Side chains at the interface of a minibinder

The target was a ketosteroid isomerase-like protein from Arcicella.

Target sequence: MKTLLILGTILLGTITMSQAQTDDEAKVAAAVETFRKAVVDADKATLEKILDDDLSYGHSGGSLEGKAHLIETLMNGDSDFKTMDLTEQTIKIFGNTAIVRHKLYAETNNRNVPATVKLGILLVFQKTKKEWKLIARQAVKI

Starting binder sequence: SLTPAELRYYKENPEFRKQVSPILKQMEKLRKLYQKYVEQLGPGSPEAKAVAEQLEALERQLNIVKRNF

A model of the two together, with the target as the first chain:
């Protein structure tokens, strides 16, 4: 009986911790999907909400751009994602910081030039006022 | 830059092919360079924009040639 009580207490404790971590992982996964869809749809209002004002958005060649310029390129057609498929996604939660990695496969039509894109992606999210916002993105060629 | 119907015409008409082939070859070179600049420097970079403008000019040239056929 004491052994069963100890196992039950440990199980309840691990469920509570796992539920809290699972909740944050689910929220970050939802934020990634929100960002993915907003990019494909060129949804300015959603991008304004999900992107941190101090966003660092890195391209595979080492160039960086901020939130305002990223949104501008999506609005004016310099950047135009027709599809975006994210695979092999991992999420690690470190308190109010999340590290996301995935592979990005996309069909694009930037300035009416069709192309395919294959990249390895690092995303960093930060929770502010209970909302997960994207603070950094870095692409690498794969 | 050629529709399926235009591609069939391209395959069947040597004079059309002679006039558009150099334009298509130059456009293909520039599409590869454009995608490289987009991936490495971003779609809003001056380098990517300059190549996009050249591609747009070649598309206009291609359309002018098409009107003769």
């Amino acid at each position: 009986m004491k052994t069963l009580l100890i196992l039950g207490t440990i199980l309840l404790g691990t469920i509570t911790m796992s539920q809290a971590q699972t909740d944050d992982e689910a929220k970050v996964a939802a934020a990634v999907e929100t960002f993915r869809k907003a990019v494909v749809d060129a949804d300015k209002a959603t991008l304004e909400k999900i992107l941190d004002d101090d966003l660092s958005y890195g391209h595979s060649g080492g160039s960086l751009e901020g939130k305002a310029h990223l949104i501008e390129t999506l609005m004016n057609g310099d950047s135009d994602f027709k599809t975006m498929d994210l695979t092999e996604q991992t999420i690690k939660i470190f308190g109010n910081t999340a590290i996301v990695r995935h592979k990005l496969y996309a069909e694009t039509n930037n300035r009416n030039v069709p192309a395919t894109v294959k990249l390895g992606i690092l995303l960093v999210f930060q929770k502010t006022k209970k909302e997960w916002k994207l603070i950094a993105r870095q692409a690498v060629k794969i | 830059s050629l529709t399926p119907a235009e591609l069939r015409y391209y395959k069947e008409n040597p004079e059309f092919r002679k006039q558009v082939s150099p334009i298509l070859k130059q456009m293909e070179k520039l599409r590869k360079l454009y995608q490289k600049y987009v991936e490495q420097l971003g779609p809003g970079s001056p380098e990517a924009k300059a190549v996009a403008e050249q591609l747009e000019a070649l598309e206009r040239q291609l359309n002018i040639v098409k009107r003769n056929f």

All the structures and binding outcomes here were computed, not measured.

We began with valine in place of the binder's Ala52, in helix 3, which rested against the target's Arg111. The predicted bottom line was poorer binding. No reliable pose emerged, perhaps because a branched side chain crowded a spot that suited a methyl group.

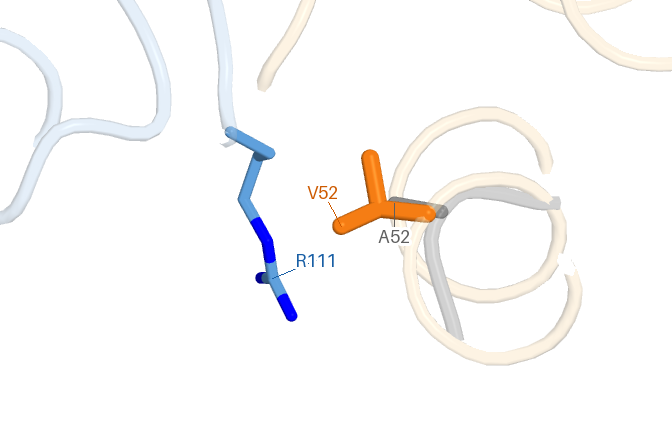
Valine in place of Ala52, laid onto the earlier pose by the target's Arg111, with the old side chain gray, the new one orange and target residues blue. Only one of the repeated predictions is pictured each time, with dashes for its possible hydrogen bonds; some don't hold up in repeat predictions, and the text doesn't count them.

The next candidate changed helix 2, with phenylalanine in place of Arg31, which lay against the target's Val113, and tyrosine in place of Leu41, which made a backbone hydrogen bond to the target's Ser63. Its modelled hold on the target was weaker than that of the incumbent, the best design so far. Its position was uncertain, and either ring could have been responsible.

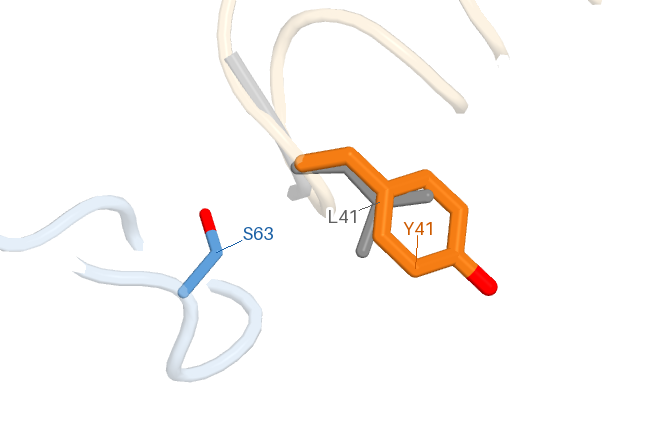
Tyrosine in place of Leu41, laid onto the earlier pose by the target's Ser63.

Then came histidine in place of Tyr34, which sat in helix 2 against the target's Asn110 and Val113, and glutamate in place of Ile64, a helix 3 residue with no lasting target contact. With this pair included, the binder was predicted to outbind the incumbent, and both were kept. His34 held the same partners and Glu64 stayed clear. The binder's Lys49 settled against the target's Arg111, despite their like charges, and Leu55 against the target's Val113, while Arg31, Gln35 and Glu39 lost contacts. The smaller ring may have let the helices reseat, though neither substitution was tested alone.

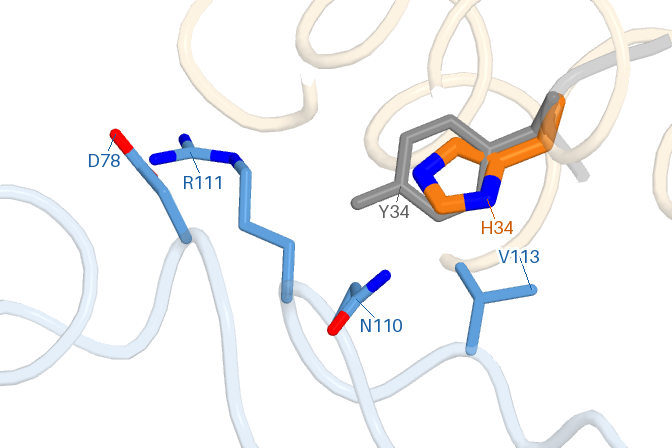
Histidine in place of Tyr34, with the target's Asp78, Asn110, Arg111 and Val113.

We next had leucine in place of Gln35, which grazed the target's Ala115 and Val117 from helix 2, and isoleucine in place of Glu53, which formed a salt bridge from helix 3 to the target's Arg111. This candidate was expected to bind far less avidly than the incumbent. It had no dependable pose, and removing the charge opposite the arginine was a plausible cause.

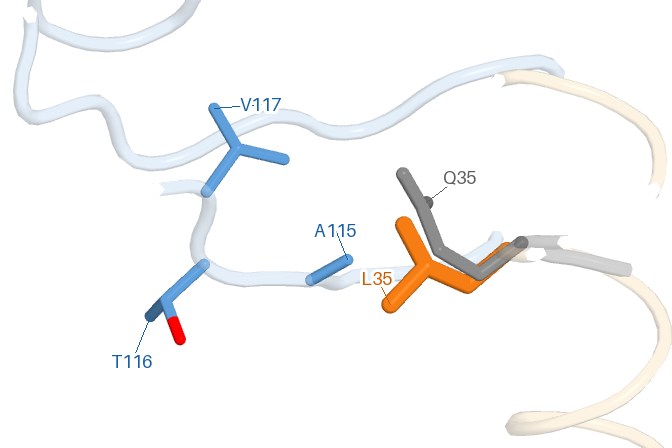
Leucine in place of Gln35, laid onto the earlier pose by the target's Ala115, Thr116 and Val117.

Another candidate put isoleucine in place of Pro43, a loop residue nestled against the target's His59, Asp78 and Ser79, and arginine in place of Leu55, which leaned on the target's Val113. The computed bottom line was much poorer binding. The model could not place it with confidence. Losing proline may have loosened the loop, or arginine may have suited the nonpolar valine badly.

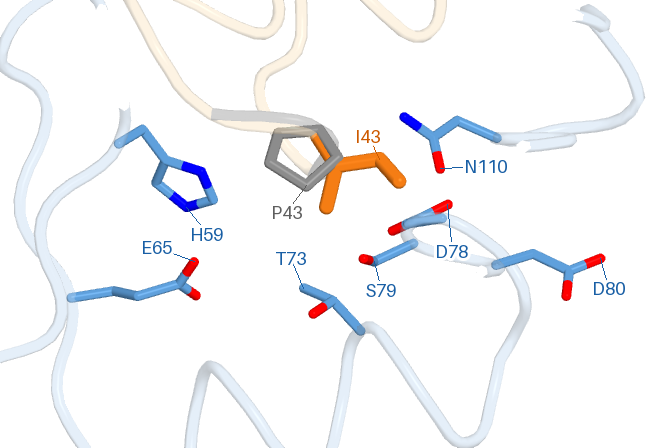
Isoleucine in place of Pro43, laid onto the earlier pose near the target's His59, Asp78 and Ser79.

Tyrosine in place of Glu53 changed only that salt-bridge partner of the target's Arg111. In this candidate, the predicted association was far weaker than in the incumbent. No settled pose appeared. As with isoleucine, the position had lost its negative charge, which suggested that the charge mattered.

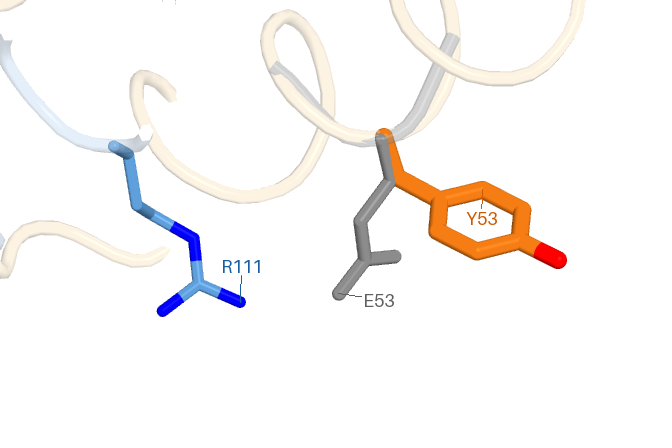
Tyrosine in place of Glu53, laid onto the earlier pose by the target's Arg111.

In the loop, we had histidine in place of Gly42, which brushed the target's His59 and Ser63, and asparagine in place of Pro43, which lay on the target's His59, Asp78 and Ser79. As long as it carried these, the binder was expected to underperform the incumbent badly. The pose was unreliable. Glycine permits unusual backbone angles and proline restricts them, so the turn may have lost its shape.

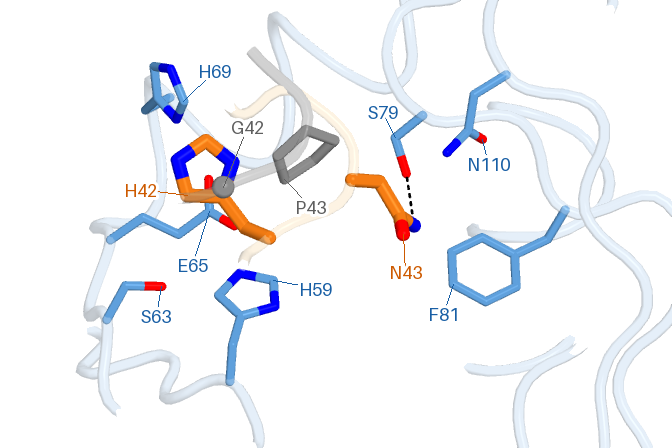
Histidine in place of Gly42 and asparagine in place of Pro43, near the target's His59, Ser63 and Ser79.

At the end of helix 2 came aspartate in place of Glu39 and methionine in place of Gln40. Glu39 had a backbone-to-backbone hydrogen bond with the target's Gly61 and lay against its Lys141 in a salt bridge, while Gln40 skimmed the target's Gly61 and Ser63. This candidate was predicted to bind more avidly and became the incumbent. Asp39 kept the bond and the bridge and added hydrogen bonds to the target's Ser60 and Ser63, whereas Met40 touched only lightly. The shorter acid probably fitted this polar stretch better, although methionine may have contributed.

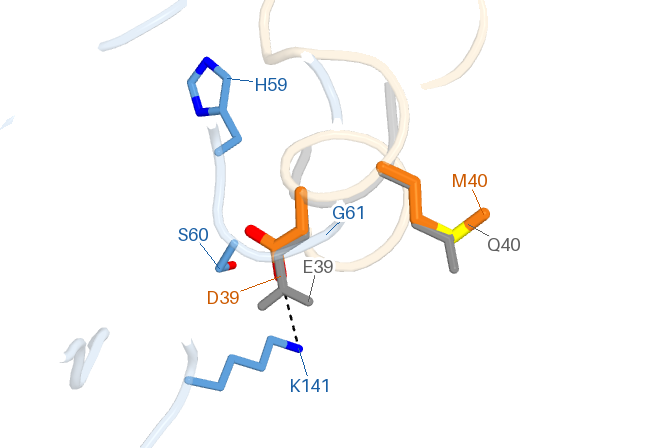
Aspartate in place of Glu39 and methionine in place of Gln40, with the target's His59, Ser60, Gly61 and Lys141.

Then we had phenylalanine in place of Ala52, which rested on the target's Arg111, and aspartate in place of Glu53, which by now only grazed it. The bottom line, as modelled, was much poorer binding. There was no trustworthy pose. Crowding at position 52 would agree with the valine result, but this pair could not establish it.

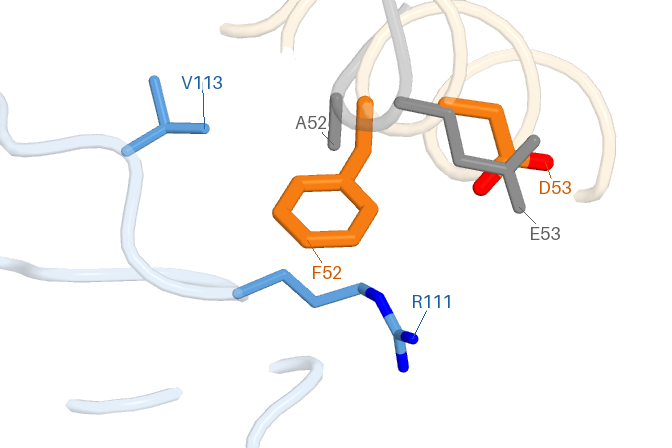
Phenylalanine in place of Ala52 and aspartate in place of Glu53, with the target's Arg111 and Val113.

Back in helix 2, a candidate had leucine in place of Gln35, lightly touching the target's Ala115 and Val117, and isoleucine in place of Val38, lightly touching its His59, Ser63 and Asn110. Its computed grip was weaker than the incumbent's. Yet Leu35 settled onto the target's Ala115, and Ile38 met its Asn110 and made a backbone hydrogen bond to its Ser63. The contacts did not explain the decline.

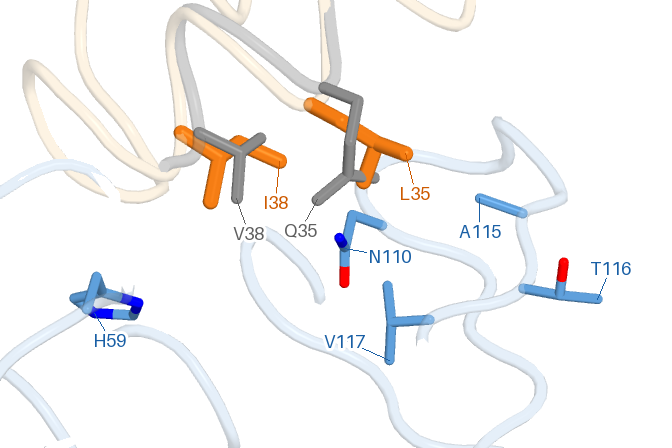
Leucine in place of Gln35 and isoleucine in place of Val38, near the target's His59, Asn110, Ala115 and Val117.

Next came serine in place of Gly42 and alanine in place of Gly44. The first glycine brushed the target's Ser63, and the second its Thr73 and Asp78. With these included, the binder was predicted to fall far behind the incumbent. Ser42 made only glancing contacts, Ala44 pressed on the target's Asp78, and Leu41 gained a backbone hydrogen bond to the target's Ser63. Even small side chains may have strained the loop.

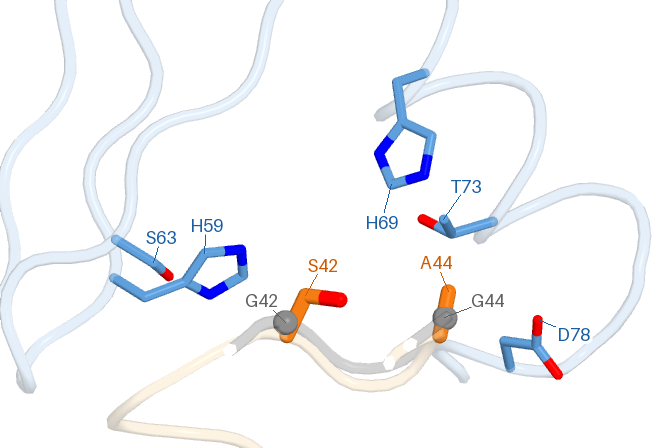
Serine in place of Gly42 and alanine in place of Gly44, with the target's His59, Ser63, His69, Thr73 and Asp78.

Another candidate combined arginine in place of Pro22, in helix 2 without steady target contact, with valine in place of Ala52, against the target's Arg111. It was expected to bind less avidly than the incumbent. Arg22 found no partner and Val52 still met the arginine. The binder's Pro43 reached the target's Thr73, but Lys49 lost both its salt bridge to the target's Asp78 and its contact with Arg111. Extra bulk at position 52 again seemed a likely cause.

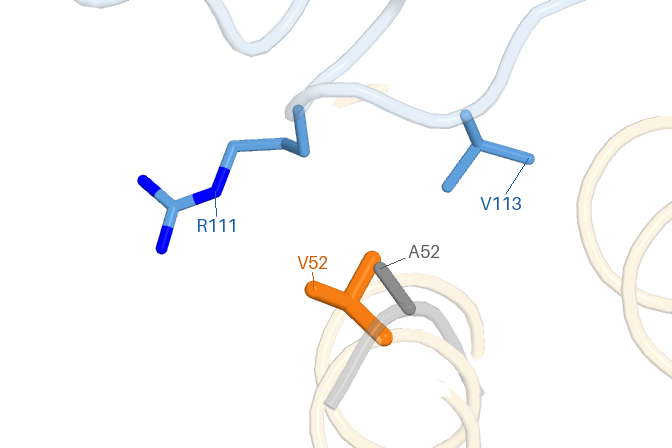
Valine in place of Ala52, with the target's Arg111 and Val113.

We then had alanine in place of Val38, which skimmed the target's His59, Ser63 and Asn110, and arginine in place of Gly44, which skimmed its Thr73 and Asp78. The predicted bottom line was much poorer binding. No firm pose was found. Alanine may have left a gap, or arginine may have disrupted the turn.

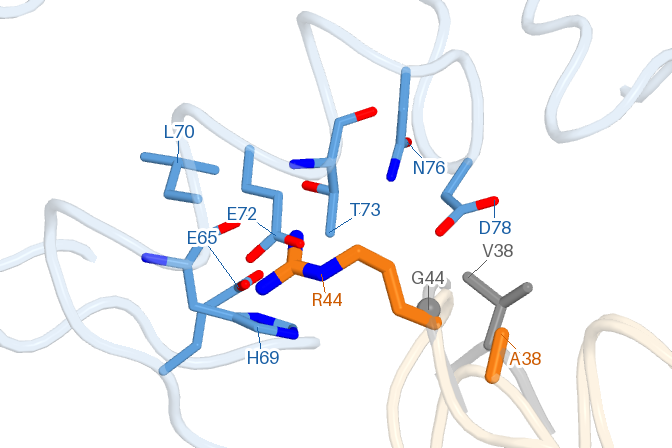
Alanine in place of Val38 and arginine in place of Gly44, laid onto the earlier pose near the target's His69, Thr73 and Asp78.

Aspartate in place of Glu53 then appeared alone, where glutamate had only grazed the target's Arg111. In this candidate, the modelled association was stronger than in the incumbent, and the substitution was carried forward. Asp53 formed a salt bridge with the arginine, and the binder's Lys49 came to rest on the target's Asp78 as Pro43 left it. The shorter side chain probably positioned the charge better. This also pointed to Phe52 as the trouble in the earlier pairing.

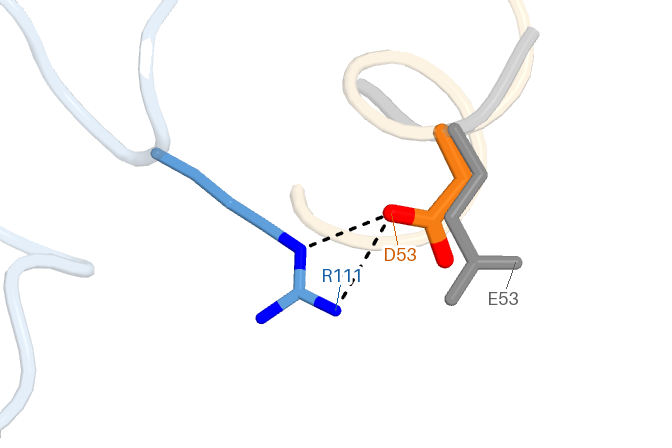
Aspartate in place of Glu53, with the target's Arg111.

Next was alanine in place of Gly42, which now made a backbone hydrogen bond to the target's Ser63. With that methyl group included, the binder was expected to trail the incumbent by a wide margin. Ala42 lost the bond and merely brushed the target's Ser63 and His69, and new contacts from the binder's Asp39 and Pro43 did not compensate. Together with histidine and serine, this suggested that the position had no tolerance for a side chain.

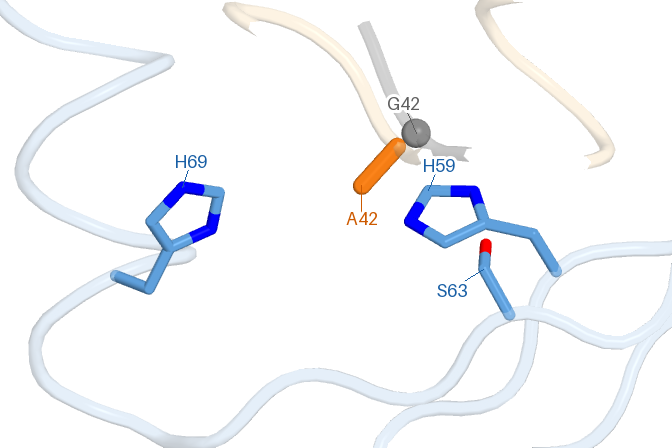
Alanine in place of Gly42, with the target's His59, Ser63 and His69.

One candidate restored two starting residues, with tyrosine in place of His34, against the target's Asn110 and Val113, and glutamate in place of Asp39, which engaged its Ser60, Gly61 and Lys141. It was predicted to bind less avidly than the incumbent. Tyr34 kept the same partners, but Glu39 lacked the hydrogen bond to the target's Ser60, and Gly42 lost its bond to the target's Ser63. The binder's Glu56 gained a salt bridge to the target's Arg111. The longer acid may have disturbed the serine bonds, though tyrosine's share was unresolved.

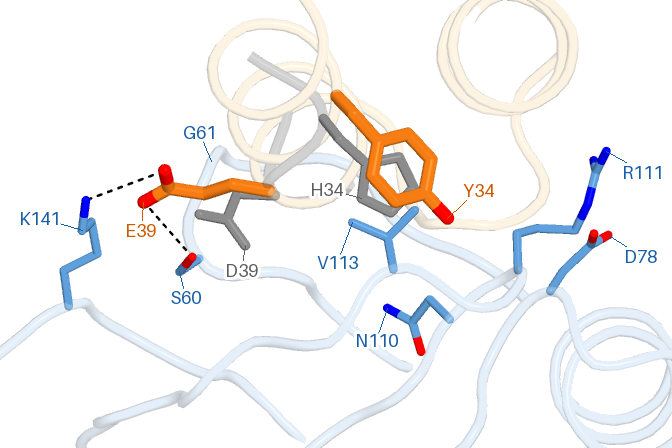
Tyrosine in place of His34 and glutamate in place of Asp39, near the target's Ser60, Gly61, Asn110, Val113 and Lys141.

Then came tyrosine in place of Leu55, which leaned from helix 3 onto the target's Val113. The computed bottom line was improved binding, and it became the incumbent. Tyr55 covered both Val113 and Pro114 of the target, and the like-charge approach between the binder's Lys49 and the target's Arg111 disappeared. The broad ring probably suited this nonpolar patch, as aromatic rings often stack well on proline.

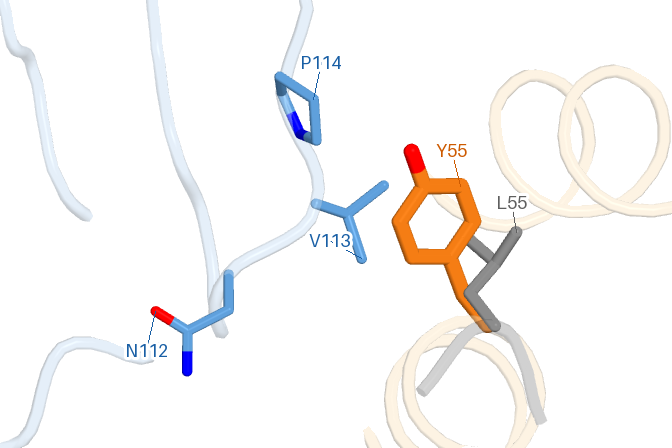
Tyrosine in place of Leu55, with the target's Asn112, Val113 and Pro114.

That candidate was the best overall, carrying His34, Asp39, Met40, Asp53, Tyr55 and Glu64. It had a confidently modelled interface and was predicted to bind far better than the starting design.

Final binder sequence: SLTPAELRYYKENPEFRKQVSPILKQMEKLRKLHQKYVDMLGPGSPEAKAVADQYEALERQLNEVKRNF

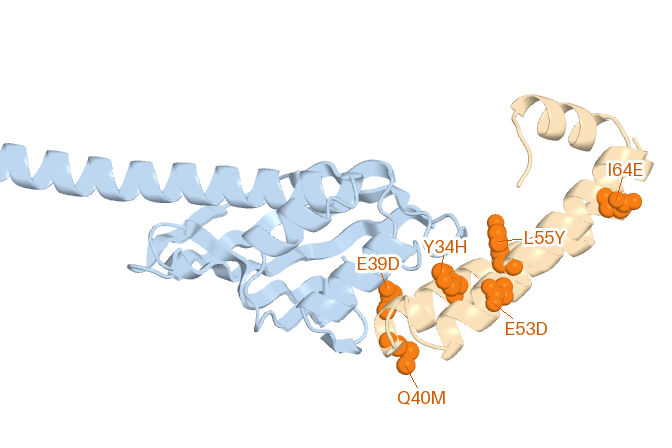
The final complex, with the target pale blue, the binder pale orange and the side chains that differ from the start as orange spheres.

So what did this target want? Along its loop from Asn110 to Pro114, the predictions favored a short acid at binder position 53 to pair with Arg111, a small alanine at 52 beside it, and an aromatic ring at 55 over Val113 and Pro114. The binder's Arg31 and His34 also covered Val113, and Lys49 lay against the target's Asp78 and Arg111. Near the target's Ser60, Gly61 and Lys141, they favored aspartate at 39 for its hydrogen bonds and salt bridge, although it and His34 were only tested in pairs.

In the binder's loop, the predictions favored glycine at 42, bonded to the target's Ser63. On evidence from paired substitutions, they also favored glycine at 44 and proline at 43, against the target's His59, Thr73, Asp78 and Ser79. They argued against a side chain at 42, bulk at 52, an uncharged residue at 53, and assuming that more contact would raise the predicted affinity.